The starting design was a nanobody of 126 residues, set against a PknH-like extracellular domain-containing protein from Streptosporangiaceae, possibly just one domain of it. Every structure and every effect on binding described here came from computational prediction, not from an experiment.

Target sequence: MGILLKKLSGGGTTGTGRTAARLAGVAVAGTLVAGTLAGGAAHAGTGQAGQTGQTGQGVSGAAGKLPRDFLLYEAQARKPVKYPEEEEWTISNRRTENFTLNPCGLRSSVGSGRVSARTITYSAPEFHKSEQLVVFRSAGAAHKAFAGLLAQVAKCDRIDTLPVFKVKAHALDAGDEAARVSAQAYGPDGAPAIGGQRTVVVRKGRALAIYVRAGEYSKVRTSDFRVQAKDARKMAAKVCTLRGVC

Starting nanobody: QVQLVESGGGLVQAGGSLRLSCAVSGRTLNIFIMGWFRQAPGKEREFVATIFWGSGSTLYADSVKGRFTISRDTAKNMVFLQMNSLKIEDTALYYCAVLLLGFSAGSSRYDIFNYWGQGTQVTVSS

Modelled complex:
């Protein structure tokens, strides 16, 4: 993909001087959750406090611990990087990790029906990607999360800074429901600036997966989502190997 | 975590020049945009200049175009603001700020910037 770099002239930024500024960071602070256990098949055995007594409560516990290496990026993320001063992988098992698609900057999504989560992030100069998998107690809870993310995109679809950021969603045919979401910088003349994010979110059964790529994007193109859509379809199929998720 | 430290502020006469520096440290692998902002007492913070970290492309507020130049040194993780032809109305506390890739936008215009410095004072006298 070619980078369409348009040199911005000083005269074209009129109106940005009227923008009110607030000192507030969009800080996504993950709460450390003890027990970074990978989800897996869980038996509703005696360890589930005898009052639930029901074996086969696997819906609530079947994906409570994601297996090690379950995520698509995980094996690579666990290897030492070749250039540690230029690239980094992180892995988080915090059930309360904020969604990596978060156009309204919300922190209040913690504990909303999630039973397990894993988030893998790769960072390098001018490039960032992530894979996030969240398993919910029910397909209804997962659907509410998916619909809530799309509602956020509709509500928080424009950030009037310099540059202006625009956020848009389009439906995607994957899993049970999916969407492509672009965030893109625009210059003062309305032409695409350099920089943005291309996200695919997919729900399959009780699972929600989010694939992000961010970097030197310019004009929004459907091809910007090809890798994320491929990964999302792979994970939508793979989550059905977790007992009770599909 | 990213830490930002501004320096180079001071007292200068109108028409003079000053160069601000911002040193960036911590987890800096995914810097997307660096910017300078300013705030005069009793006024809202305003945008001065930004630079896209990778491409080096720059954007300026109309009030400073032609007088101020933002630049960066990616090897040293530094950003600079050269301020020429200073005017009394340029008097303000100047802040450096960073926006990281992996954009998780906030709800308001400037709260998308993840980290901010404490600021350096620029005072322009007649």
């Amino acid at each position: 993909m070619g980078i369409l770099l348009k040199k911005l002239s000083g005269g074209g930024t009129t109106g940005t001087g009227r923008t009110a500024a607030r000192l507030a960071g969009v800080a996504v602070a993950g709460t450390l959750v003890a027990g970074t256990l990978a989800g897996g098949a869980a038996h509703a055995g005696t360890g589930q406090a005898g009052q639930t007594g029901q074996t086969g409560q696997g819906v609530s516990g079947a994906a409570g611990k994601l297996p090690r290496d379950f995520l698509l990026y995980e094996a690579q993320a666990r290897k030492p990087v070749k250039y540690p001063e230029e690239e980094e992988w992180t892995i988080s098992n915090r059930r309360t990790e904020n969604f990596t698609l978060n156009p309204c900057g919300l922190r209040s999504s913690v504990g909303s029906g999630r039973v397990s989560a894993r988030t893998i992030t790769y960072s390098a100069p001018e490039f960032h990607k992530s894979e996030q998998l969240v398993v919910f107690r029910s397909a209804g809870a997962a659907h509410k999360a998916f619909a809530g993310l799309l509602a956020q995109v509709a509500k928080c679809d424009r950030i009037d800074t310099l540059p202006v950021f625009k956020v848009k969603a389009h439906a995607l045919d994957a899993g049970d429901e999916a969407a492509r979401v672009s965030a893109q910088a625009y210059g003062p003349d309305g032409a695409p600036a350099i920089g943005g994010q291309r996200t695919v979110v997919v729900r399959k059964g009780r699972a929600l997966a989010i694939y992000v790529r961010a970097g030197e994007y310019s004009k929004v193109r459907t091809s910007d989502f090809r890798v994320q859509a491929k990964d999302a379809r792979k994970m939508a199929a793979k989550v059905c190997t977790l007992r009770g998720v599909c | 975590q990213v830490q930002l430290v501004e320096s180079g502020g001071g007292l200068v006469q109108a028409g003079g020049s000053l160069r601000l520096s911002c040193a960036v440290s911590g987890r800096t692998l995914n810097i997307f945009i660096m910017g300078w902002f300013r705030q005069a007492p009793g006024k809202e913070r305003e945008f001065v200049a930004t630079i896209f970290w990778g491409s080096g492309s720059t954007l300026y507020a109309d009030s400073v175009k032609g007088r101020f130049t933002i630049s960066r040194d990616t090897a040293k993780n530094m950003v600079f603001l050269q301020m020429n032809s200073l005017k009394i109305e340029d008097t303000a506390l100047y802040y450096c700020a960073v926006l990281l890739l992996g954009f998780s936008a906030g709800s308001s215009r400037y709260d998308i910037f993840n980290y901010w410095g404490q600021g350096t004072q620029v005072t322009v006298s007649s």

Residues are numbered sequentially along each chain, not by an antibody scheme. All three binding loops reached the target. In CDR1, Arg27 formed a salt bridge with target Glu88, Leu29 lay along target Glu86 to Glu88, and Phe32 and Ile33 met target Phe165 and Pro163, respectively. Framework Phe47, with Phe52 and Leu59 of CDR2, covered target Leu162 and Pro163. CDR3 set Leu99, Phe103 and Ile112 against target Phe165 and hydrogen-bonded to the target loop around Asn102. Each trial was compared with the best design so far, the parent sequence.

The first trial combined Ser55→Gly in CDR2 with Leu101→Met in CDR3 and ranked lower. Gly55 made a backbone hydrogen bond to target Glu216, which serine had only grazed. Met101 kept leucine's contacts with target Glu126, Phe127 and His128 but lost Ala214 and Gly215, and in the shifted pose binder Ser104 lost its hydrogen bond to target Asn102. Branched leucine may have filled this site better, although the two swaps could not be judged separately.

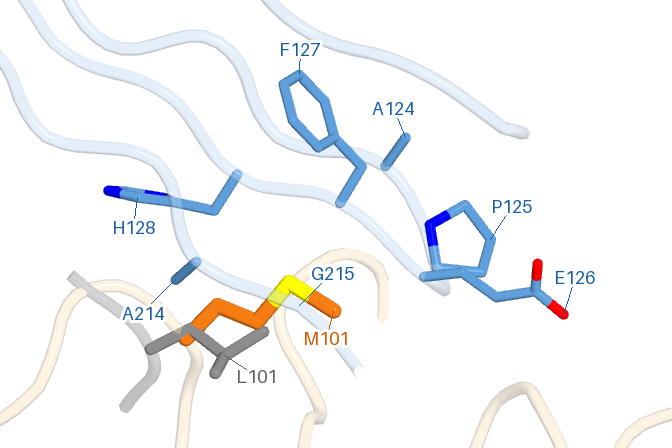
Leu101→Met near target Glu126, Phe127, His128, Ala214 and Gly215, with the old side chain gray, the new one orange and target residues blue. These views use one predicted model apiece and draw its polar contacts as dashes; the text follows the consensus of the predictions, so the two can differ.

The second trial, Ser108→Glu with Asp111→Met in CDR3, was predicted to bind far worse. Ser108 had only brushed target Ile159, and Asp111 had no lasting contact. The variant could not be placed reliably on the target, so the contacts offered no explanation.

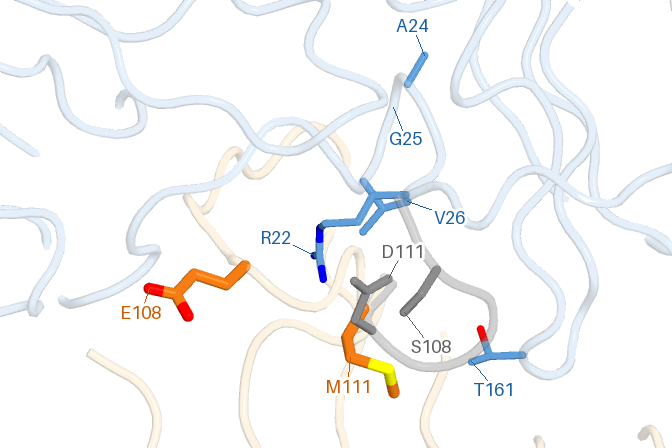
Ser108→Glu and Asp111→Met, shown with target Arg22, Val26 and Thr161.

In the third trial, Tyr110→Phe in CDR3 ranked higher and became the parent sequence. Neither ring touched the target consistently. The pose shifted, bringing binder Phe52 against target Ala193, while binder Ser104 traded its hydrogen bond to target Asn102 for simple contact. Removing the hydroxyl may have changed how the loop settled, but the contacts did not clearly account for the gain.

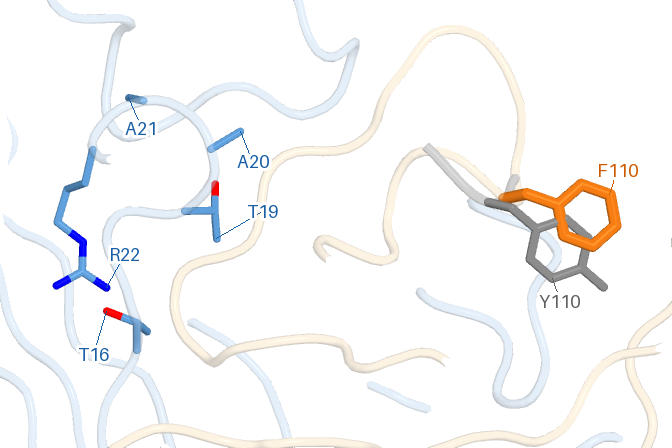
Tyr110→Phe, shown with target Thr19, Ala20, Ala21 and Arg22.

The fourth trial paired Ser104→Gln with Ala105→Gly in CDR3. It was predicted to bind better, and both swaps joined Phe110 in the parent sequence. Serine had merely rested against target Asn102, whereas the longer glutamine hydrogen-bonded to target Asn98, Asn102 and the backbone of Phe99. Its amide can both donate and accept hydrogen bonds, which suits such a polar loop. Binder Gly105 kept alanine's backbone bond to target Asn102 but gave up another to target Gly105, along with contact with target Ile159. The new network was a plausible source of the gain, though glycine's flexibility may also have contributed.

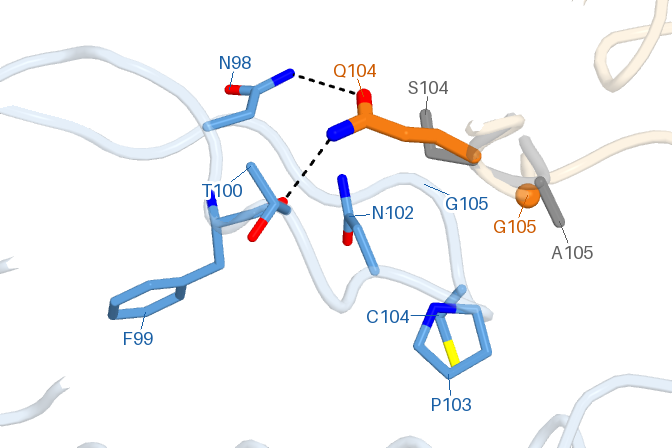
Ser104→Gln and Ala105→Gly beside target Asn98, Phe99, Asn102 and Gly105.

Ile33→Ser in CDR1, the fifth trial, ranked far lower. Isoleucine had lain against target Pro163, while the small, polar serine found no steady partner. As the binder moved, its Phe47 left target Thr161, its Phe52 left target Ala185, and its Thr50 lost a hydrogen bond to the backbone of target Leu162. One nonpolar contact appeared to brace several others.

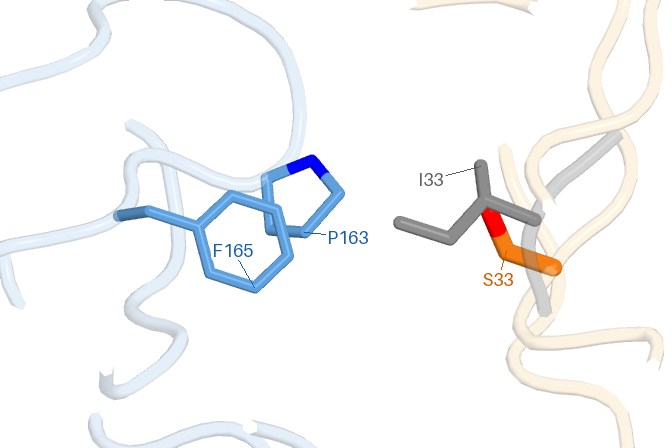
Ile33→Ser near target Pro163 and Phe165.

For the sixth trial, Gly102→Arg and Gly105→Asn in CDR3, predicted binding was far worse. Binder Gly102 had skimmed target His128, Gln197 and Ala214, and binder Gly105 had bonded to the backbone of target Asn102. No dependable pose emerged. Added side chains may have crowded the site or restricted the loop's bends, but either swap could have been responsible.

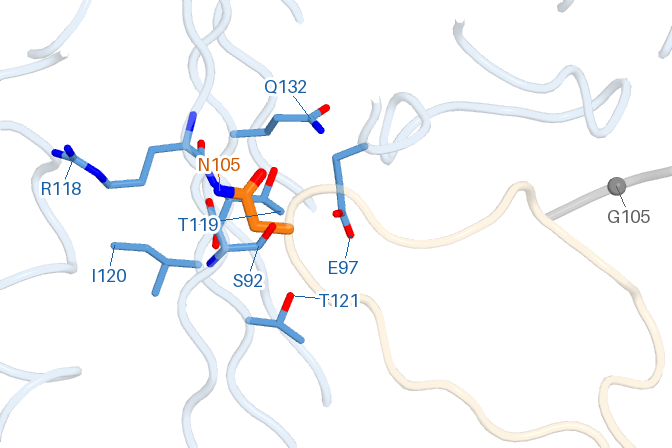
Gly105→Asn, with the variant laid onto the earlier design's pose, shown with target Glu97, Arg118, Thr119 and Ile120.

The seventh trial, Leu29→Ser in CDR1, left the ranking about level, and the parent sequence stayed. Leucine had rested on target Glu86 and Glu87, while serine made only glancing contact with Glu86 and with Ser123 to Pro125. Binder Gln104 also lost its bond to target Asn98, and binder Ile112 gained contact with target Thr161. Leucine's contact with this acidic loop seemed to add little.

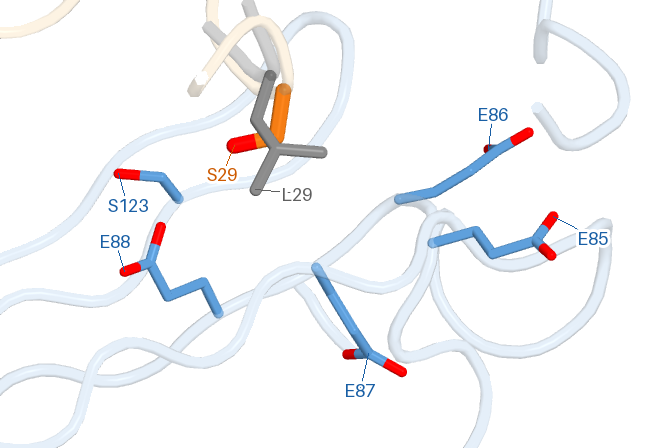
Leu29→Ser near target Glu86, Glu87, Glu88 and Ser123.

With Leu99→Tyr in CDR3, the eighth trial ranked far lower. Leucine had been one of several nonpolar side chains around target Phe165, and the tyrosine variant had no trustworthy pose. A larger, rigid ring tipped with a hydroxyl may not have fitted into that cluster.

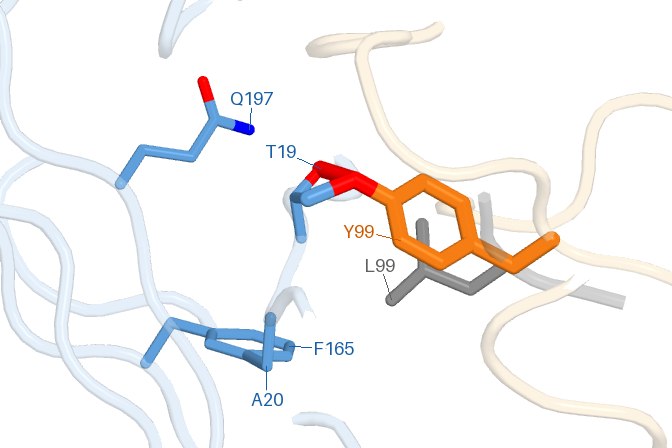
Leu99→Tyr, shown with target Phe165 and Gln197.

Phe103→Met in CDR3 was predicted to bind worse in the ninth trial. Phenylalanine had pressed against target Phe165 and Gln197. Methionine kept the first contact and replaced the second with a backbone hydrogen bond, and binder Arg109 gained a bond to the backbone of target Asp160. These bonds apparently did not make up for the broad face of an aromatic ring.

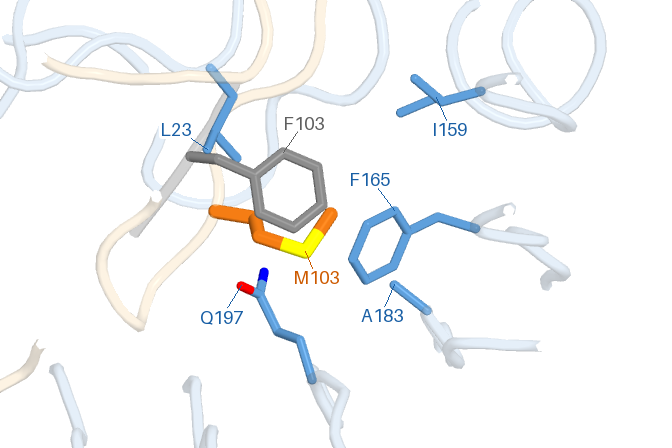
Phe103→Met near target Ile159, Phe165, Ala183 and Gln197.

The tenth trial, Phe103→Glu, ranked far lower. Glutamate lost target Phe165 and scarcely reached Gln197, while binder Phe47 and Thr50 came away from target Thr161 and Leu162. A charge is costly to bury among nonpolar groups, which could explain why glutamate fared worse than methionine.

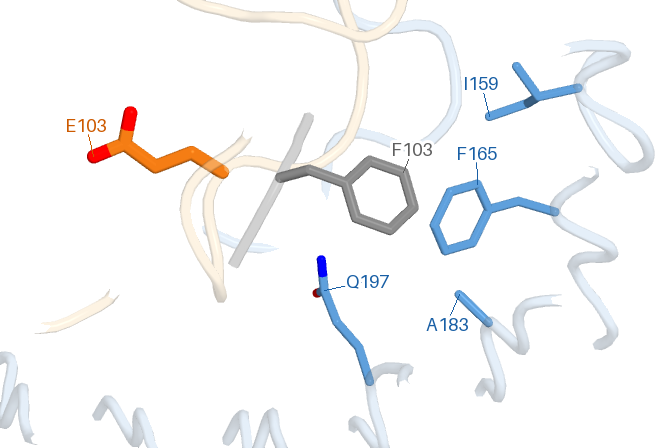
Phe103→Glu near target Ile159, Phe165, Ala183 and Gln197.

In the eleventh trial, Gly102→Trp with Gln104→Ser in CDR3 gave worse predicted binding. Tryptophan reached target Thr100 and His128 and bonded to the Thr100 backbone, and binder Asn30 gained bonds to the backbone of target Ala124 and Phe127. Serine, however, kept none of glutamine's hydrogen bonds, and binder Leu101 left target Ala214. The result was consistent with a useful role for Gln104, though tryptophan's bulk could also have done harm.

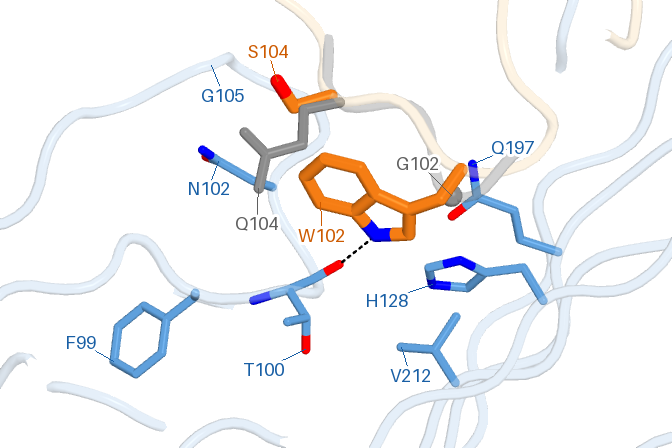
Gly102→Trp and Gln104→Ser among target Phe99, Thr100, Asn102 and His128.

Leu29→Val in CDR1 made little difference to the ranking in the twelfth trial and was not kept. Valine held on to target Glu86 and exchanged Glu87 for Ser123 and Ala124. As with serine, a smaller uncharged residue was tolerated.

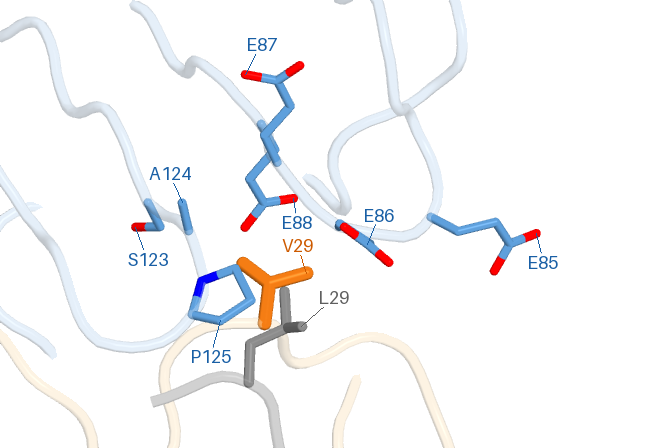
Leu29→Val near target Glu86, Glu87, Ser123 and Ala124.

The thirteenth trial combined Leu29→Val with Asn30→Ser and was predicted to bind about as well as the parent sequence, which again stayed. Valine had the same partners as before. Asparagine had leaned on target Ser123, whereas serine only brushed Ser123 and Ala124, suggesting that this part of CDR1 carried little load.

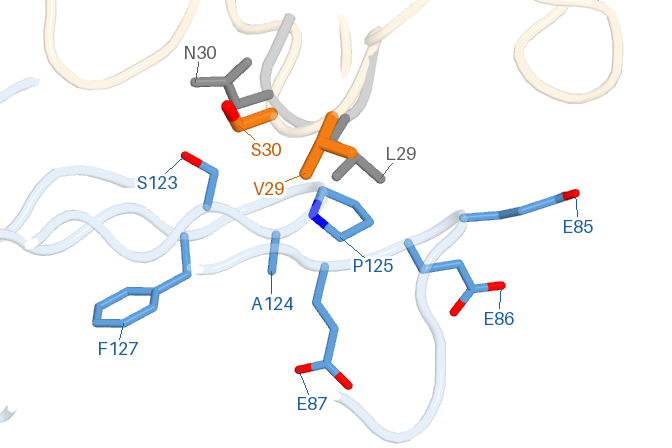
Leu29→Val and Asn30→Ser near target Glu86, Ser123 and Ala124.

Leu29→Asp in CDR1 and Phe103→Leu in CDR3 together ranked far lower in the fourteenth trial. Aspartate put a negative charge near target Glu88, and Leu103 lost the ring's steady contacts with target Phe165 and Gln197. Binder Leu101 also left target Gly215. Both charge repulsion and the missing ring were plausible causes, and their shares were unknown.

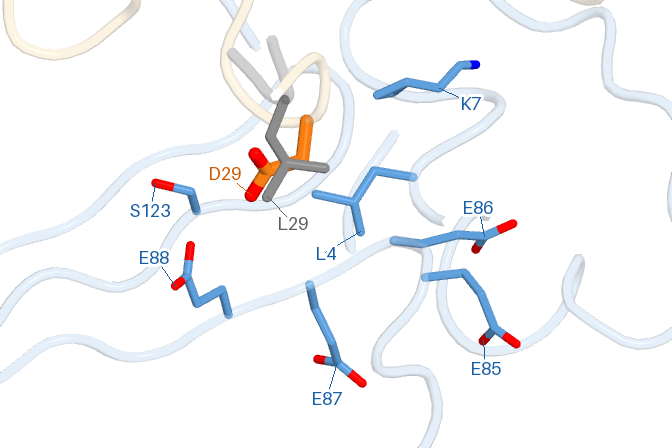
Leu29→Asp beside target Glu85, Glu86, Glu87 and Glu88.

The fifteenth trial, Gly106→Trp in CDR3, was predicted to bind far worse. Glycine had lightly touched target Pro103 to Gly105. Tryptophan lay against target Pro103, Ile159, Val167 and Ala183 and hydrogen-bonded to the Pro103 backbone. Yet the pose shifted, and binder Gln104 lost its bonds to target Asn98 and Phe99 and its close fit against Asn102. Making room for the ring seemed to cost more than the new contacts returned.

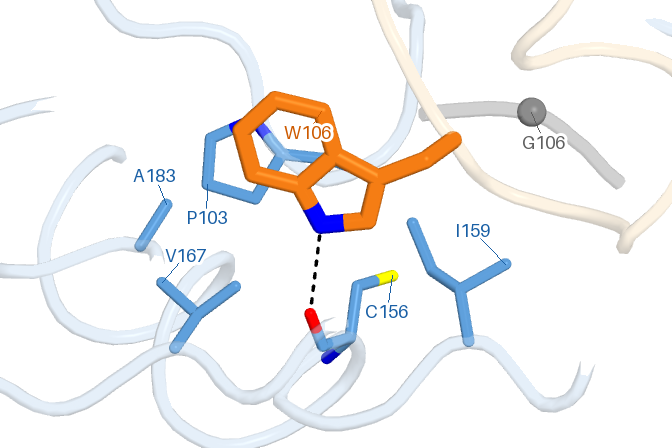
Gly106→Trp, with the old binder laid onto the new pose, near target Pro103, Ile159, Val167 and Ala183.

Phe32→Pro in CDR1, the sixteenth trial, ranked far lower. Phenylalanine had covered target Phe165 and Gly195, and the variant could not be positioned with confidence. Proline removed the aromatic surface and constrained the backbone, and either change could have unsettled the loop.

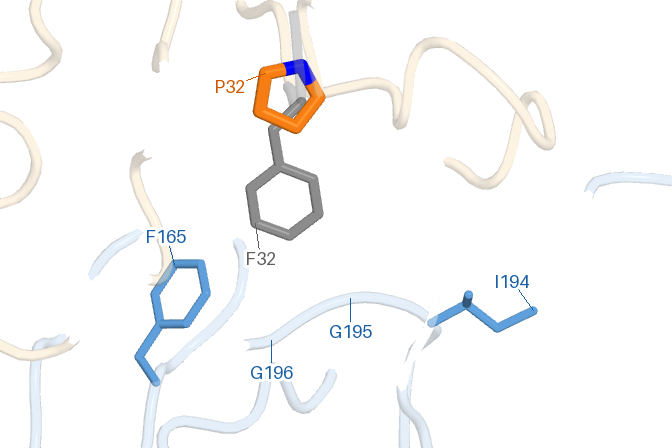
Phe32→Pro, with the variant laid onto the earlier design's pose, near target Phe165, Ile194 and Gly195.

The best design was therefore that of the fourth trial, carrying Ser104→Gln, Ala105→Gly and Tyr110→Phe. It ranked far higher than the starting design, and its interface was predicted with confidence.

Final nanobody: QVQLVESGGGLVQAGGSLRLSCAVSGRTLNIFIMGWFRQAPGKEREFVATIFWGSGSTLYADSVKGRFTISRDTAKNMVFLQMNSLKIEDTALYYCAVLLLGFQGGSSRFDIFNYWGQGTQVTVSS

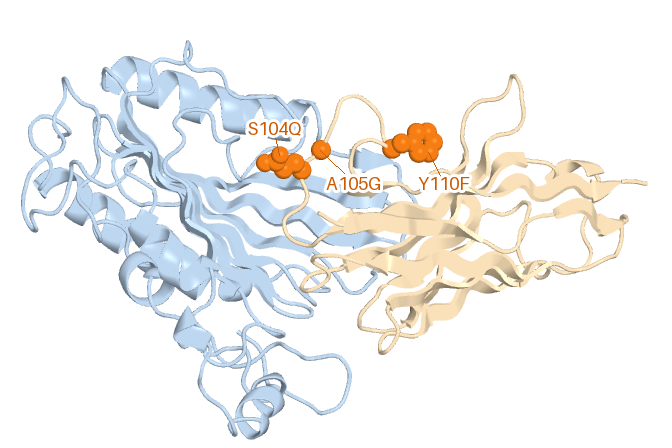
The whole final complex, with the target pale blue, the binder pale orange and the side chains that differ from the start as orange spheres.

The predictions favored a closely fitted nonpolar core around target Phe165 and Pro163, with aromatic rings at binder positions 32 and 103, leucine at 99 and isoleucine at 33. Beside it, they favored CDR3 Gln104 bonding to target Asn98, Phe99 and Asn102, together with Gly105, and Phe over Tyr at 110. Less certainly, they preferred binder Leu101 against target Glu126 to His128 and Ala214. Binder Arg27, Phe47, Thr50, Phe52 and Leu59 also contributed contacts but were never varied, while positions 29 and 30 accepted smaller uncharged residues. The predictions argued against small polar or charged residues in the core and bulk at binder Gly106. From paired swaps only, they also cautioned against enlarging binder Gly102 or Gly105, changing Ser108 and Asp111 together, and placing a negative charge near target Glu88.